The target is a bacterial HAD hydrolase-like protein.

Target sequence: MTVSHVSISSEDVLNPKIQAIFFDLGDTLVRPPRTWLPGAKAALAALKAKGFRIGIISNTTGLANRAAILSLLPIDFDITVFEAALVLFSSEVGIEKPKKGIFEKAVAATTGAAAKCLYCSENPVETLAAQAVGMRSLRIVTGSDDLTRLDTYITQSL

Starting binder sequence: NLVKEVKEAVRKAKATGKTFIFRMPDYTLEVFKNKKGEVILFVYDFAYGKKKEYFAEVINDILDMEEKR

A model of the two together, with the target as the first chain:
């Protein structure tokens, strides 16, 4: 039997496995009127099946309640796919993206380790803001096949 | 590290008035000082076909930058 030597670099210590994945909604998972973007629904199901904690960070200013928010989403949108504690709507939190405070609250709702949190969004200032609080981030190009490959990318590359 | 590079660009734009451009495969970030002396983070999103501007107050919040006194 041969014992393999394992090398650990400082980057390996600083980049632990992702445990929680937060999604933007508009132009990332969904688009008006009430439509899933390609690959979005399948990506959520695949990531959840692999044990990731799945959350939302969405700007909802001006919407009175969750019923109003849900009325803008696809008819088959199931909020219970997302972990309730990790669903952050700006109208409930009182802080909008790209301000870092909403990302800090998202991290605090997990184990508190920002480096284990991934933020996925089409908005490059939001991905920058997530990085600034210590999260990792992925830019999702609206209407591309990025979501179709997301499960494989996260599990094999992150 | 993009956060670090953007922070430095904001500092240099404020001090010198020079414009800094970060070219990503699918968007650009431009950091510059406007006529009022405010540092702007400008985003051109190729996939969205939209341009967005963010002012110094928002940039300072995101990047945790020191305010000049």
């Amino acid at each position: 039997m041969t014992v393999s030597h394992v090398s650990i670099s400082s980057e390996d210590v600083l980049n632990p496995k992702i445990q929680a994945i937060f999604f933007d909604l508009g132009d990332t998972l969904v688009r008006p009127p009430r439509t899933w973007l390609p690959g979005a629904k399948a990506a959520l199901a695949a990531l959840k099946a692999k044990g990731f904690r799945i959350g939302i960070i969405s700007n909802t200013t001006g919407l009175a309640n969750r019923a109003a928010i849900l009325s803008l989403l696809p008819i088959d949108f199931d909020i219970t796919v997302f972990e309730a504690a990790l669903v952050l709507f700006s109208s409930e939190v009182g802080i909008e993206k790209p301000k870092k405070g909403i990302f800090e609250k998202a991290v605090a709702a997990t184990t508190g380790a920002a480096a284990k949190c991934l933020y996925c969004s089409e908005n490059p200032v939001e991905t920058l803001a997530a990085q600034a609080v210590g999260m990792r981030s992925l830019r999702i190009v609206t209407g591309s096949d990025d979501l179709t490959r997301l499960d494989t990318y996260i599990t094999q590359s992150l | 590290n993009l956060v670090k590079e953007v922070k430095e660009a904001v500092r240099k734009a404020k001090a010198t008035g020079k414009t800094f451009i970060f070219r990503m495969p699918d968007y650009t970030l431009e950091v510059f000082k406007n006529k009022k002396g405010e540092v702007i983070l400008f985003v051109y999103d190729f996939a969205y076909g939209k341009k967005k501007e963010y002012f110094a107050e928002v940039i300072n919040d995101i990047l945790d930058m020191e305010e000049k006194r």

Nothing here has been assayed: the structures and all effects on binding are computational predictions.

## Variant 1: Y27L

Y27, on the binder's second strand, packs against target P124 and R139. With Y27L, predicted binding weakens sharply. The complex can no longer be modelled reliably, perhaps because leucine lacks the ring's reach and flat face.

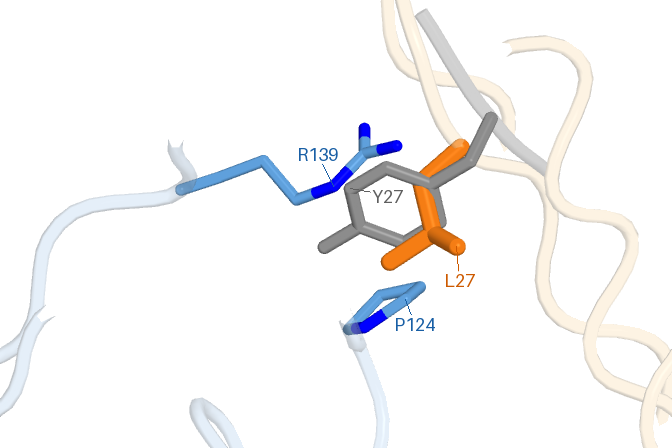
Y27L overlaid on the earlier pose near P124 and R139, with the old side chain gray, the new one orange and target residues blue. In every panel, a dashed line is a polar contact in that particular model; only those that persist from model to model count as bonds in the text.

## Variant 2: D61G

The binder's loop residue D61 rests on target K99 and hydrogen-bonds to the backbone of K100. What D61G does is greatly reduce predicted binding. No convincing pose emerges; glycine removes the side chain and may loosen the loop.

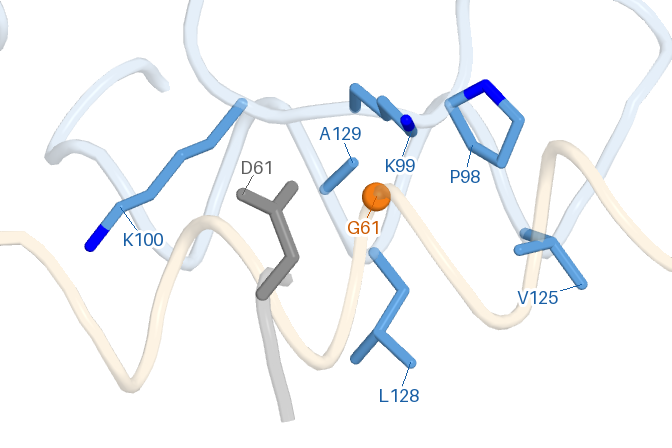
D61G overlaid on the earlier pose near target P98, K99 and K100.

## Variant 3: Y27F

Phenylalanine keeps the ring that binder Y27 lays against target P124 and R139, but drops the hydroxyl. For this variant, computed binding deteriorates, though less than with leucine. The pose is again uncertain. Both ring and hydroxyl seem to matter, although the contacts reveal no role for the hydroxyl.

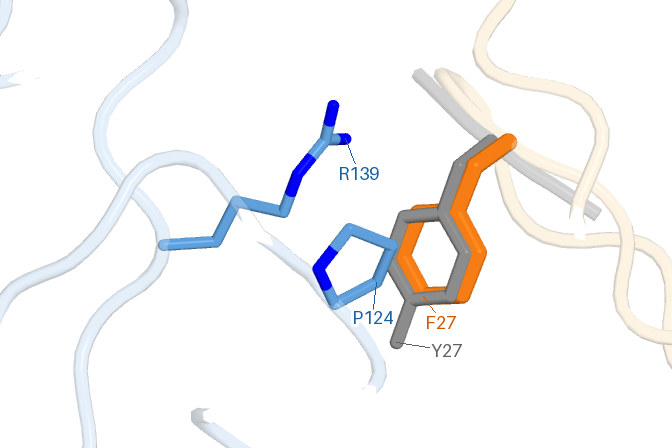
Y27F beside target P124 and R139.

## Variant 4: D26L

D26, in a binder loop, forms a salt bridge with target R139. Once D26L is in place, the binder is predicted to hold the target far more loosely. It finds no dependable pose, plausibly because leucine cannot pair with the arginine's charge.

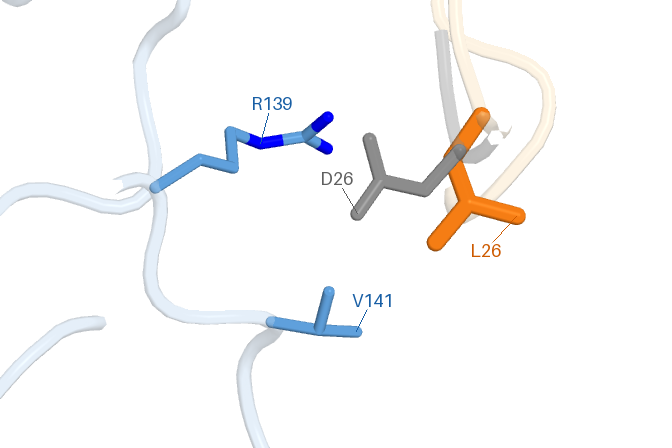
D26L beside target R139 and V141.

## Variant 5: D45T

D45, on the binder's third strand, also salt-bridges to target R139, while lying close to the like-charged E122. Carrying D45T, the binder is severely impaired in predicted binding. Its placement becomes unreliable, suggesting that the attraction to R139 outweighs any repulsion from E122.

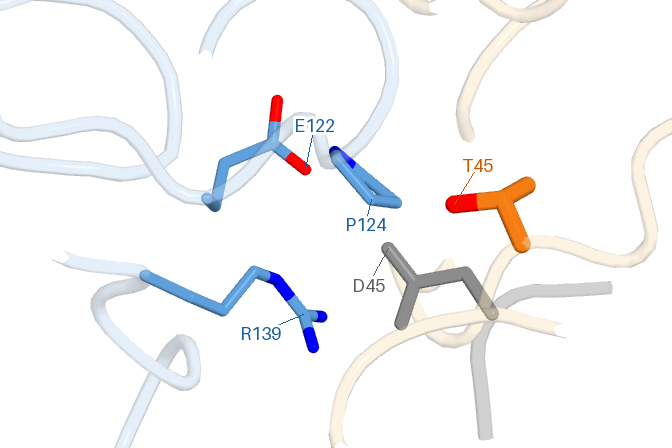
D45T overlaid on the earlier pose near target E122, P124 and R139.

## Variant 6: D61E

This replacement lengthens the binder's acid at target K99 and K100. With D61E, modelled binding falls steeply. No trustworthy pose results, so charge alone is apparently insufficient. Given the glycine result, this loop probably depends on aspartate's particular geometry.

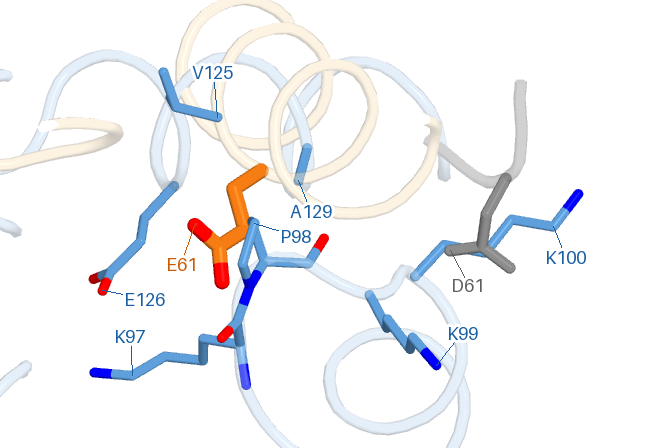
D61E overlaid on the earlier pose near target P98, K99 and K100.

## Variant 7: D26E

Here the same lengthening falls on binder D26, the partner of target R139. What D26E does, basically, is leave predicted binding as it was. E26 keeps the salt bridge and packs on target V141, and binder Y48 gains a hydrogen bond to T142. However, binder L41 loses target V125 and binder V43 loses P124. The exchanges may cancel, and the starting design remains the current lead.

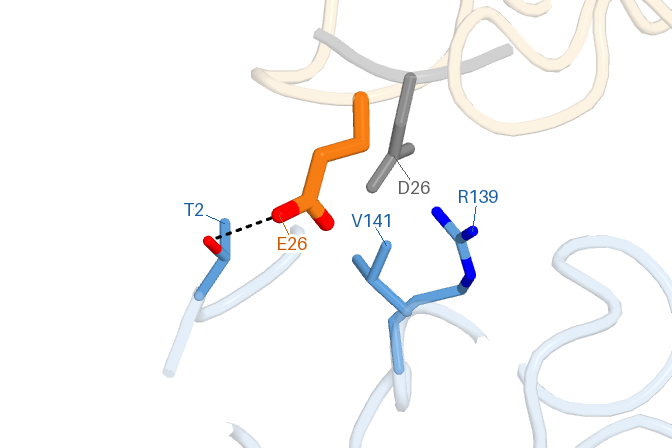
D26E beside target R139 and V141.

## Variant 8: K52P

K52, on the binder's fourth strand, only grazes target N123. For K52P, predicted binding deteriorates badly. The pose is in doubt, which so faint a contact hardly explains. More likely proline, with its constrained backbone and missing amide hydrogen, disrupts the strand.

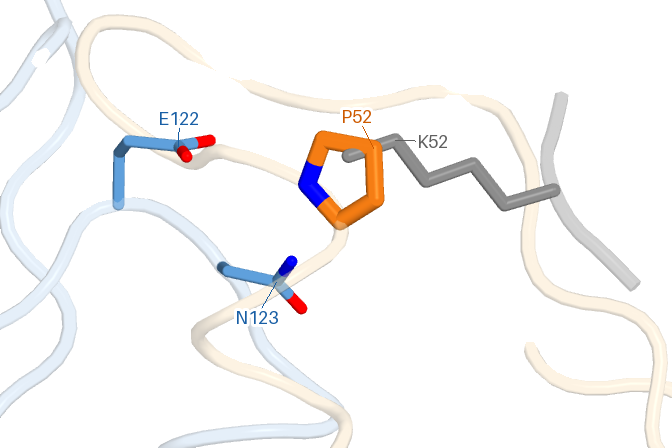
K52P overlaid on the earlier pose near target E122 and N123.

## Variant 9: A47H

The binder's loop residue A47 just brushes target V141. Once A47H is made, the binder is expected to bind about as before. The larger histidine packs on V141, but binder L41 loses target V125, possibly offsetting the gain. The replacement is not kept.

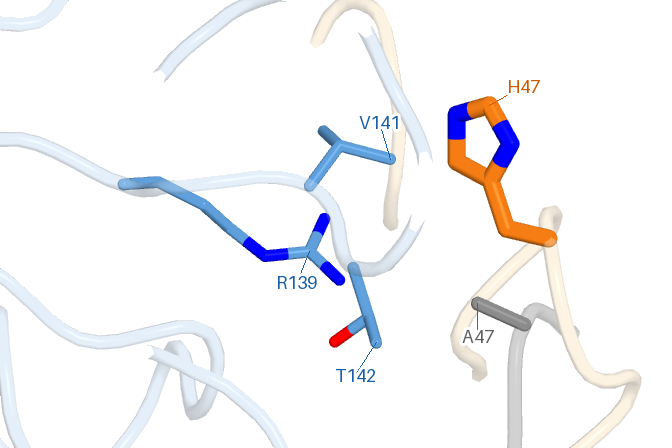
A47H beside target R139, V141 and T142.

## Variant 10: Y48M

Next in that binder loop, Y48 makes only glancing contact with target D27 and R31. Carrying Y48M, the binder is greatly improved in predicted binding. M48 packs on target T142, and elsewhere binder E57 gains packing and a salt bridge with K99. Flexible methionine probably settles against this surface more easily than the rigid ring. This variant becomes the current lead.

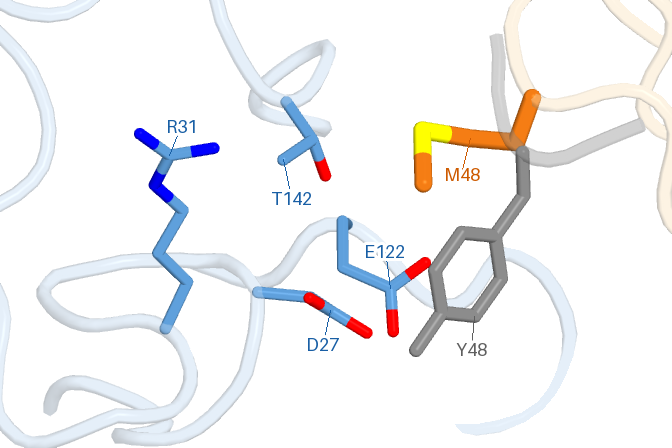
Y48M among target D27, R31, E122 and T142.

## Variant 11: M65L

M65, on the binder's fifth strand, has no persistent target contact in the current lead. With M65L, predicted binding holds steady. Leucine makes no lasting contact either, which presumably explains the indifference. Methionine stays.

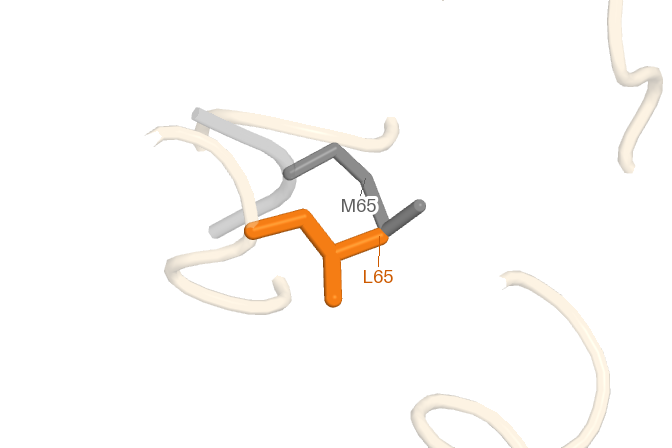
M65L, with no target residue near enough to draw.

## Variant 12: D26I

Isoleucine now replaces binder D26, the acid paired with target R139. What D26I does is cut predicted binding drastically relative to the current lead. I26 packs on target R139 and V141, and binder V3 gains L128, but the salt bridge is gone and binder E57 stops packing on K99. Since glutamate is tolerated and both hydrophobic replacements fare poorly, negative charge looks like the requirement.

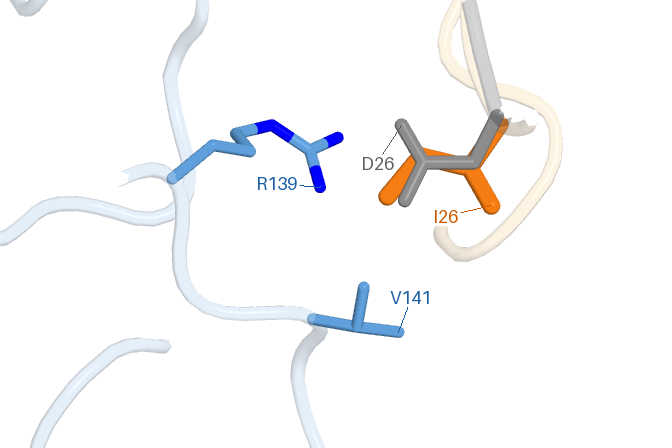
D26I beside target R139 and V141.

## Variant 13: I59D

I59, on the binder's fourth strand, makes no sustained contact with the target. For I59D, predicted binding improves. The pose shifts, and D59 packs on and salt-bridges to target K100. Binder V3 and L63 gain packing on target L128, and binder D64 hydrogen-bonds to the K100 backbone. Meanwhile, binder V43 loses P124 and binder E57 gives up K99.

A polar residue may suit this lysine-bearing surface better than isoleucine, though the shift makes it hard to credit any single contact. Y48M + I59D becomes the current lead.

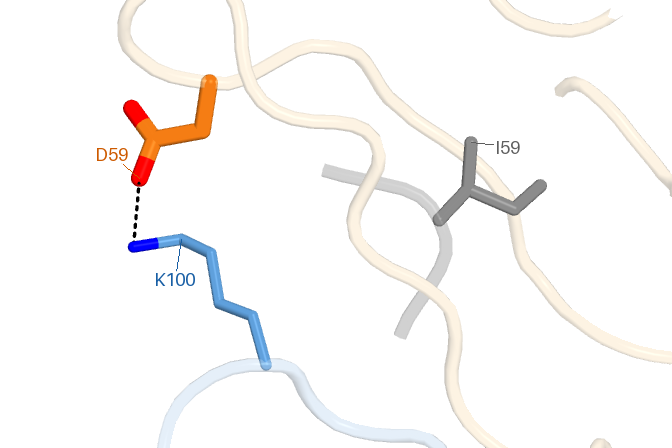
I59D beside target K100, with the old binder overlaid on the new pose.

## Variant 14: V43N

V43, on the binder's third strand, packs against target V125. Once V43N is introduced, the modelled binder holds on much more loosely. No credible pose remains. Asparagine probably puts an unsatisfied amide against a hydrophobic patch, and it also suits a strand less well than valine.

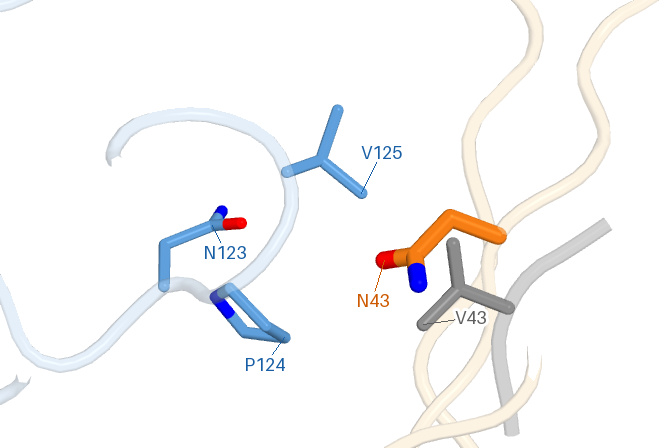
V43N overlaid on the earlier pose near target N123, P124 and V125.

## Variant 15: L2M

L2, in the binder's first helix, packs on target L128. Carrying L2M, the binder is essentially unchanged in predicted binding. M2 only skims L128, while binder I62 gains packing on target A132, perhaps in compensation. Leucine is retained.

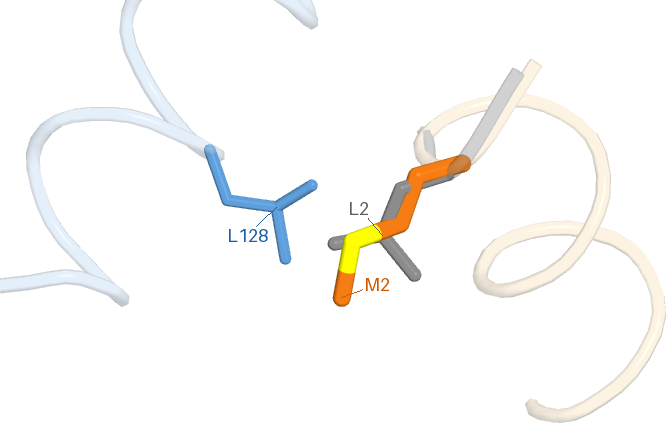
L2M beside target L128.

## Variant 16: D59N

This replacement neutralizes binder D59, which packs on and salt-bridges to target K100. With D59N, computed binding stays about level. N59 has no stable target contact, so the salt bridge appears dispensable. The earlier gain may owe more to exchanging isoleucine for a small polar residue than to charge. The current lead keeps D59.

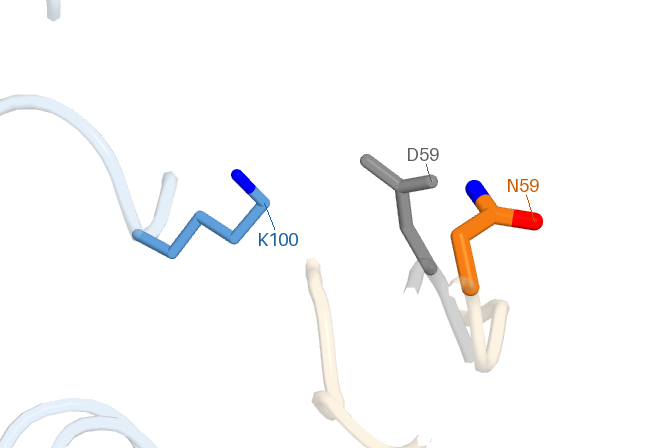
D59N beside target K100.

## The final design

The best design overall is Y48M + I59D, with a confidently modelled interface and far better predicted binding than the start.

Final sequence: NLVKEVKEAVRKAKATGKTFIFRMPDYTLEVFKNKKGEVILFVYDFAMGKKKEYFAEVDNDILDMEEKR

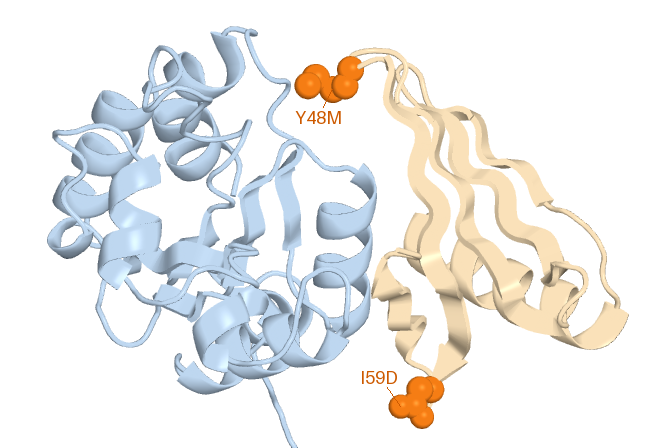
The final complex, with the target pale blue, the binder pale orange and the Y48M and I59D side chains as orange spheres.

## What this target wants

The predictions favor acids at binder positions 26 and 45, both paired with target R139; aspartate or glutamate serves at 26. They favor tyrosine at 27 against target P124, and a hydrophobic residue such as valine at 43 against V125. Binder Y54 also covers target P98 and V125, while L2, V3, V6 and L63 gather around L128. Methionine is preferred to tyrosine at 48, where it finally packs on target D27 and T142, and a small polar residue suits 59, near K100.

The binder's fifth strand sits differently in the final model. M65 now packs on target P98, V125, L128 and A129 and forms a backbone hydrogen bond with K99, so its earlier tolerance of leucine may no longer hold. Conversely, D61, which accepts neither glycine nor glutamate in the starting design, is no longer among the contacts.

The predictions argue against neutralizing either partner of R139, trimming binder Y27, placing a polar side chain at 43 or putting proline at 52.